The starting design is an antibody Fv set against a tetratricopeptide repeat-containing protein from Bradyrhizobium yuanmingense. Nothing here is measured in a lab: every structure and outcome is a computed prediction.

Target: MLSPRDPFNYNAMLGLALAYHNAGKHADAAEWADKAVRAFPPFFFVGLGQAILCYVGAGRMDDARRLMTECLRQAPQWSRSTAVPPPWVSSPQLGAELMEAFVKAGLPD

Starting design: VH: QVQLQQSGAELARPGASVKLSCKASGYTFTNEFFNWVKQRTGQGLEWIGEILVGTGDAYYNEKFKGKATLTADKSSSTAYMQLSSLTSEDSAVYFCTRHDSIGKGSGGGFVYWGQGTLVTVSA VL: QAVVTQESALTTSPGETVTLTCRSSTGAIIDNYFVNWVQEKPDHLFTGLIGGTGNRLPGVPARFSGSLIGDKAALTITGAQTEDEAIYFCALGRFLTWVFGGGTKLTVL

The predicted pose of the binder on its target:
């Protein structure tokens, strides 16, 4: 009986968040990150990276750290040396920005 | 053989504070989640909060915000819980438990439990 | 804020199969929760049984299994034994928040 959530799934919401972030519209990016996190199944790690980036870009560091803490629960060996760029990372520049955001949010060495 | 050793029983007056400890021995990992739960006599378990030892970031049940403060010492693999402004409602046995992460082969469970610390608050 | 409800007590006999359930007040339990089961024996002896909904923790006998049944989480003991007489708690985890159920006292006669 479990139906799909809605026509906006959390992947689409994360996509919008990232688009606003890349456009420098950080308040809008964080708003869409909030929606995505609310819809996000806690068991699936892959979707949290865009939200962390957007929260860091918006200066919402408590929210970024909360998400990073949950990522570390799901992937306890995750670190700067073991990180692999997600498929949605389209450039080395975005990859570097993402890693900087993860470190600010608490990704261990 | 991870073991969680909790500090001894506490007898306190209303309004005082107590600080409980939970020391992990055996294997020590930087990404460990220590949880604290409360059990009053004849009652179930209430989750108080959890702390990630490696970062010191703590997260609380809303009911216990302002009552409980969680800290950790990474070098000794020891988690702490301070209970402040004690009342008779705080009399209970308090347990620490470590929730192993999903990626460690345990499937993300409350694998290790401390023996409990009795806190008695009496006038 | 979720309320997690369990049967208050169940009685079974050695060799029987018994199923304990765990319900959330906020909706169906699906693959978006960390579902854990814990056993309490006399003198506050707690043992973790199940993590991640159906993953048996190390050292837990094979007769214990976790699953989702309908809109509930379930712990099934296949071939109950007298030493299984205990109190069983479920715990639902989502995004750095845990809620324990009230516990089910299982009697094995």
């Amino acid at each position: 009986m479990l139906s799909p959530r809605d026509p906006f799934n959390y992947n689409a919401m994360l996509g919008l968040a990232l688009a606003y972030h890349n456009a420098g519209k950080h308040a809008d990016a964080a708003e869409w990150a909030d929606k995505a996190v609310r819809a996000f199944p806690p068991f699936f790690f892959v979707g949290l990276g865009q939200a962390i980036l957007c929260y860091v870009g918006a200066g919402r560091m408590d929210d970024a750290r909360r998400l990073m803490t949950e990522c570390l629960r799901q992937a306890p060996q995750w670190s700067r040396s073991t990180a692999v760029p997600p498929p949605w990372v389209s450039s080395p520049q975005l990859g570097a920005e993402l890693m900087e955001a993860f470190v600010k949010a608490g990704l261990p060495d | 053989q991870v073991q969680l050793q909790q500090s001894g029983a506490e007898l306190a007056r209303p309004g005082a504070s107590v600080k409980l400890s939970c020391k992990a021995s055996g294997y020590t990992f930087t990404n460990e989640f220590f949880n604290w739960v409360k059990q009053r006599t004849g009652q179930g378990l209430e989750w108080i909060g959890e702390i990630l030892v490696g970062t010191g970031d703590a997260y609380y049940n809303e009911k216990f915000k302002g009552k409980a403060t969680l800290t950790a010492d990474k070098s000794s693999s020891t988690a702490y819980m301070q209970l402040s402004s004690l009342t008779s409602e705080d009399s209970a046995v308090y347990f620490c438990t470590r929730h192993d992460s999903i990626g460690k082969g345990s499937g993300g469970g409350f694998v290790y439990w401390g023996q409990g610390t009795l806190v008695t608050v009496s006038a | 804020q979720a309320v997690v409800t369990q049967e208050s007590a169940l009685t079974t006999s050695p060799g029987e199969t018994v199923t304990l359930t765990c319900r959330s007040s906020t909706g169906a339990i699906i693959d978006n929760y960390f579902v854990n089961w814990v056993q309490e024996k006399p003198d506050h002896l707690f043992t973790g049984l199940i993590g991640g909904t159906g993953n048996r923790l190390p050292g837990v006998p094979a007769r214990f299994s976790g699953s989702l049944i309908g809109d509930k989480a379930a712990l099934t003991i296949t071939g109950a034994q007298t030493e299984d007489e205990a109190i069983y708690f479920c715990a639902l985890g989502r995004f750095l928040t845990w809620v324990f159920g009230g516990g089910t006292k299982l009697t094995v006669l």

Numbering is sequential along each chain. Antibody residues are marked heavy or light, and unmarked residues belong to the target.

The Fv sits mainly on the helix spanning R65 to Q74. Heavy D57 and heavy E50 form salt bridges with R65 and R73, while heavy F33, L52 and Y59 and light L96 surround T69. Light F34 and R94 reach the loop around F40 to F43. Each trial is compared with the reference, the best design so far.

What does light D31F + Y33V + L96Y do? It is predicted to impair binding. The two CDR-L1 residues only graze the target in the reference, whereas light L96 in CDR-L3 nestles against R66, T69 and E70. Tyrosine may be too bulky there, but the variant has no reliable pose to confirm it.

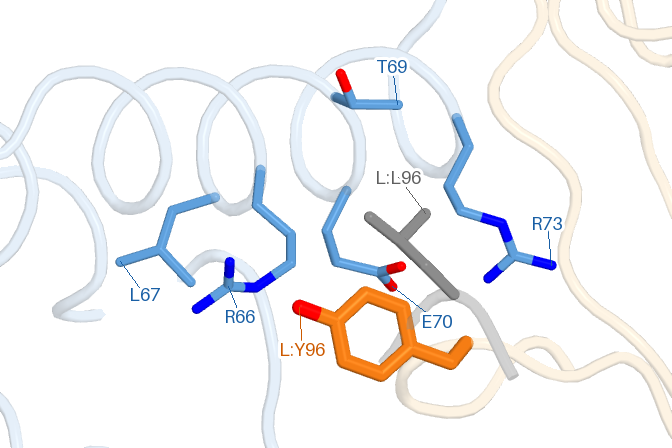
Light L96Y near R66, T69 and E70, with the old side chain gray, the new one orange and target residues blue. The close-ups each come from a single predicted structure, whose polar contacts are dashed; the text counts only contacts that most of the models share.

How does heavy N31R + D57T fare? The pair is computed to be unfavorable, and its placement is uncertain. Heavy N31 in CDR-H1 had hydrogen-bonded to the P76 backbone. In CDR-H2, neutral threonine cannot reproduce the salt bridge from heavy D57 to R65, a plausible cost.

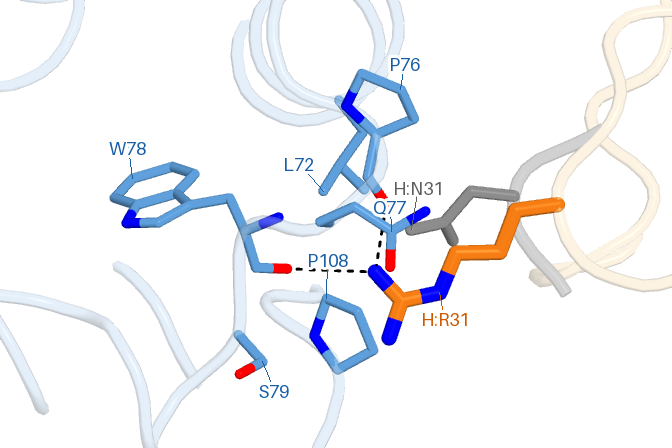
Heavy N31R near L72, P76 and Q77.

And heavy E50Y + K104R? Binding is predicted to suffer, with no dependable pose. Heavy K104 in CDR-H3 had no lasting contact, so suspicion falls on CDR-H2, where tyrosine removes the negative charge paired with R73.

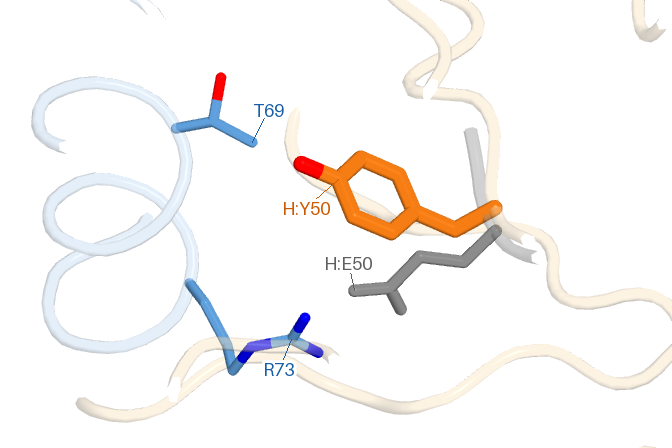
Heavy E50Y near T69 and R73, laid onto the reference pose.

What about heavy Y59E + light F34K + light R94L? This trial comes out unfavorable in the computation. It gives up the heavy Y59 ring against R66 and T69, the light F34 ring against P42, F43 and R73, and the hydrogen bonds from light R94 to the R38 and F40 backbone. Any of these losses could matter, and no clear pose emerges.

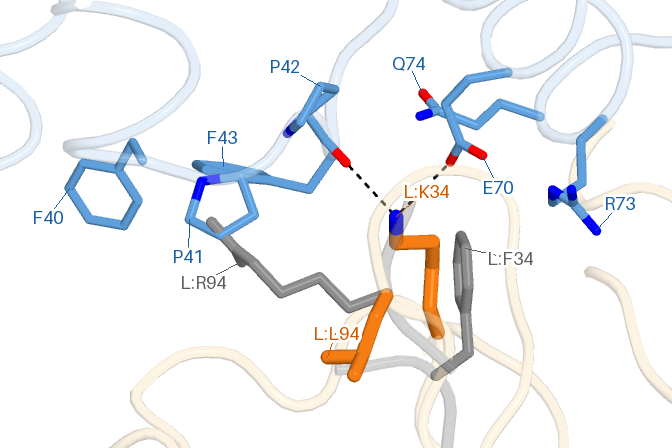
Light F34K + R94L near F40, P42, F43 and R73.

What follows from heavy L52F + heavy K104G + light F95I? They are predicted to improve binding, and all enter the reference. Heavy F52 meets T69 and L72 as leucine did, perhaps covering them more fully. Light I95 keeps the backbone hydrogen bond to R66 and packs on R66, L67 and E70, leaving V37. Heavy G104 makes no stable contact, and heavy N31 lets go of P76. No single mutation can be credited.

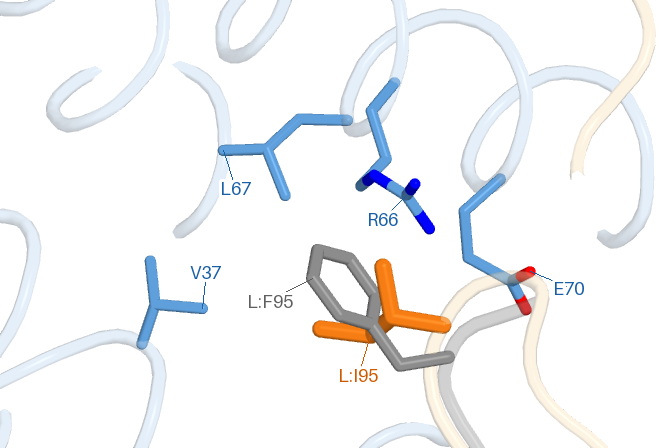
Light F95I among V37, R66, L67 and E70.

Where does light F34M + T97S lead? The result is computed to be favorable, and both mutations are kept. Light F34 had packed on P42, F43 and Q74, while methionine only skims that area. Light S97 loses a faint touch on R66, and light I95 stops packing on E70. These thinner contacts do not explain the gain.

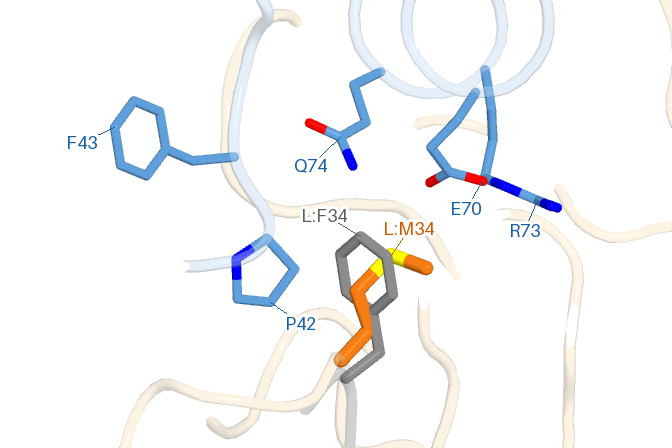
Light F34M near P42, F43, R73 and Q74.

What is the effect of heavy G104W + light W98E? It is predicted to impair binding. The new tryptophan packs on F45 and A75, other contacts appear elsewhere, and light E98 brushes R73 as its predecessor did. However, heavy S101 loses the hydrogen bond to the R73 backbone that it makes in the reference. Added bulk may shift CDR-H3 at a cost the new packing cannot repay.

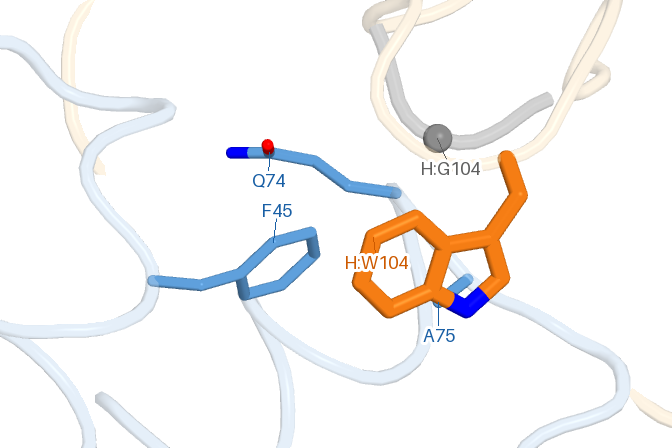
Heavy G104W near F45, Q74 and A75.

How about heavy S101A + light D31K + light W98R? The combination is computed to be strongly unfavorable and yields no trustworthy pose. Alanine lacks the hydroxyl that serine offers the R73 backbone. Light D31, by now salt-bridged to R5, has its charge reversed, and light R98 puts a positive charge near R73, so repulsion may contribute.

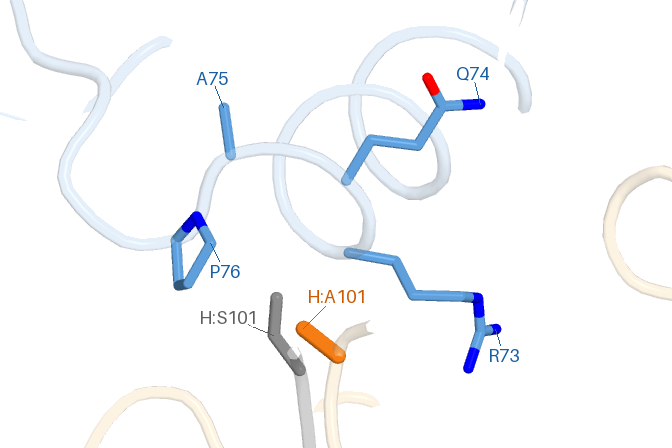
Heavy S101A near R73, Q74 and P76.

What happens with heavy S106G + light D31E? Predicted binding improves, making this the reference. Heavy G106 grazes Q74 as well as F43, while light E31 gives up the R5 salt bridge and merely brushes P42. That bridge thus seems dispensable. Glycine may help CDR-H3 settle, though the contacts offer no clear cause.

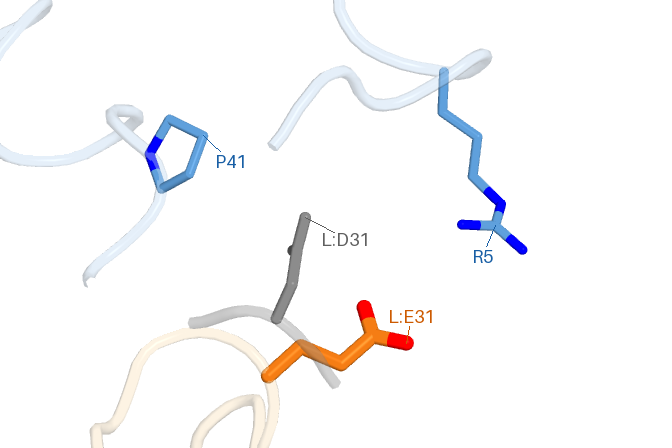
Light D31E near R5 and P41.

What comes of heavy F52G + S101A + G105L? They are predicted to impair binding sharply. Glycine abandons the packing of heavy F52 on T69 and L72. Heavy A101 still rests on P76 but loses the bond to R73. Heavy L105 gains packing on F45 while dropping glycine's backbone hydrogen bond with Q74, apparently too little compensation.

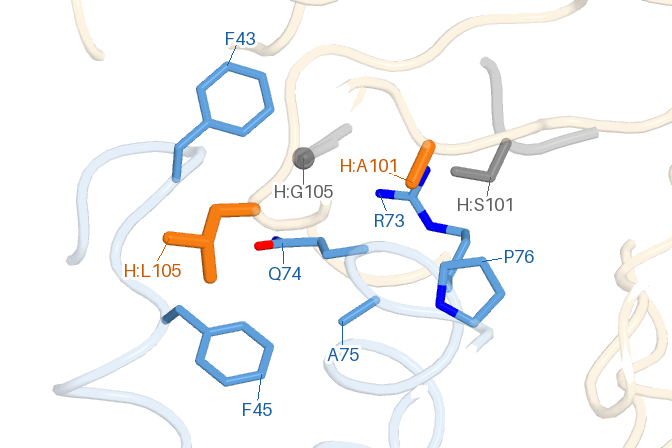
Heavy S101A + G105L near F45, R73, Q74 and P76.

How do heavy H99L + heavy G106S + light R94Y turn out? Their computed effect is very unfavorable, with no settled pose. Leucine cannot replace the hydrogen bond from heavy H99 to R73, and heavy S106 undoes a retained mutation. Tyrosine is also unlikely to match arginine, whose several donors now reach the backbone of V37, R38 and F40.

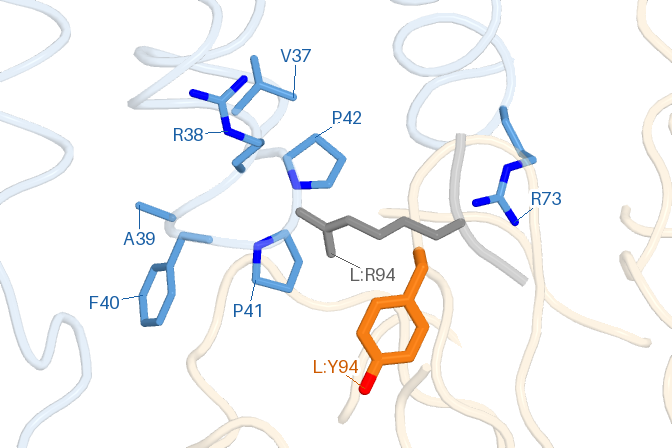
Light R94Y near V37, R38 and F40.

And heavy F33W + heavy S101D + light S97N? A large loss of binding is predicted. Heavy F33 fits against T69, L72 and R73, where tryptophan may crowd, and aspartate cannot donate a hydrogen bond to a backbone carbonyl as serine can. Light S97 hardly reached R66. Without a credible pose, these remain inferences.

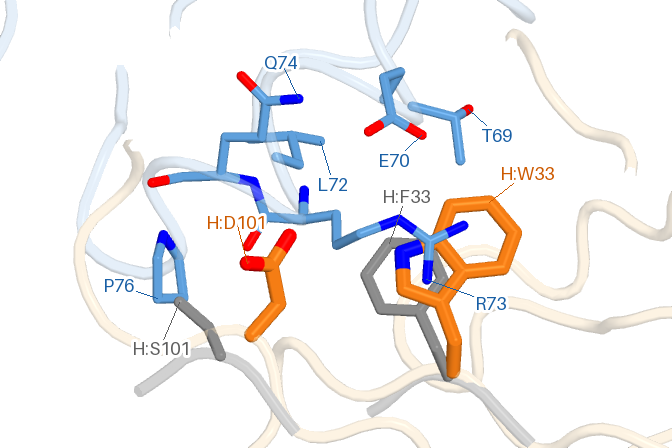
Heavy S101D + F33W near T69, L72, R73 and P76, laid onto the reference pose.

What do heavy F33H + light R94F + light I95E bring? The set is computed to be markedly unfavorable, leaving the pose unresolved. Histidine makes a packing site more polar, and phenylalanine has none of arginine's side-chain donors. Glutamate puts charge where light I95 packs on F45 and R66, possibly too near E70.

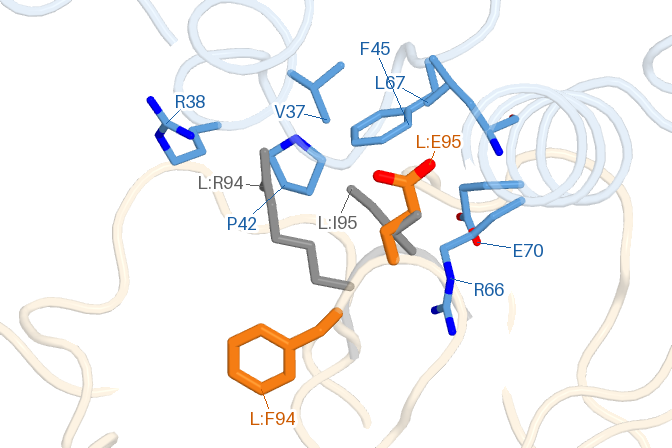
Light I95E + R94F near V37, F45, R66 and E70, laid onto the reference pose.

What of heavy E50D + light R94V + light L96F? They are predicted to impair binding severely, and the Fv has no reliable placement. Aspartate keeps the charge but may fall short of R73. Valine forfeits the arginine's hydrogen bonds, and phenylalanine may overfill leucine's place against R66, T69 and E70.

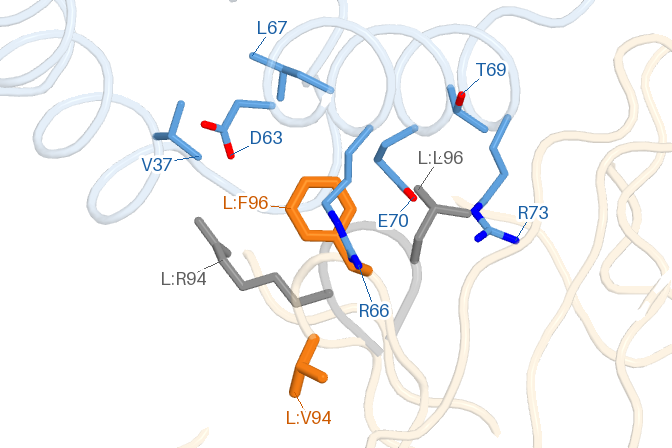
Light R94V + L96F near V37, R66, T69 and E70, laid onto the reference pose.

The best design overall carries heavy L52F + K104G + S106G and light D31E + F34M + F95I + T97S. Its predicted binding is far better than the start's, and its modelled interface is moderately confident.

Final design: VH: QVQLQQSGAELARPGASVKLSCKASGYTFTNEFFNWVKQRTGQGLEWIGEIFVGTGDAYYNEKFKGKATLTADKSSSTAYMQLSSLTSEDSAVYFCTRHDSIGGGGGGGFVYWGQGTLVTVSA VL: QAVVTQESALTTSPGETVTLTCRSSTGAIIENYMVNWVQEKPDHLFTGLIGGTGNRLPGVPARFSGSLIGDKAALTITGAQTEDEAIYFCALGRILSWVFGGGTKLTVL

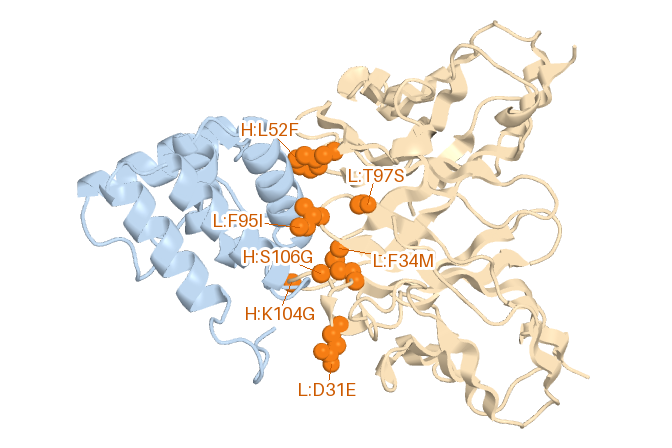
The final complex, with the target pale blue, the binder pale orange and side chains that differ from the start as orange spheres.

Because mutations came in groups, preferences at single positions are inferred. The predictions favor acids at heavy E50 and D57 for R73 and R65, and aromatic rings at heavy F33, F52 and Y59 around T69. They favor aliphatic side chains at light I95 and L96 beside R66, and methionine at light 34 against F43. Hydrogen bonds complete the interface: heavy H99 and S101 to R73, heavy G105 to Q74, and light R94 to the backbone of V37, R38 and F40.

The predictions disfavor designs that replace light R94 or heavy S101, alter the acids, put an aromatic ring at light 96, or swap the glycines at heavy 104 and 105 for bulky side chains.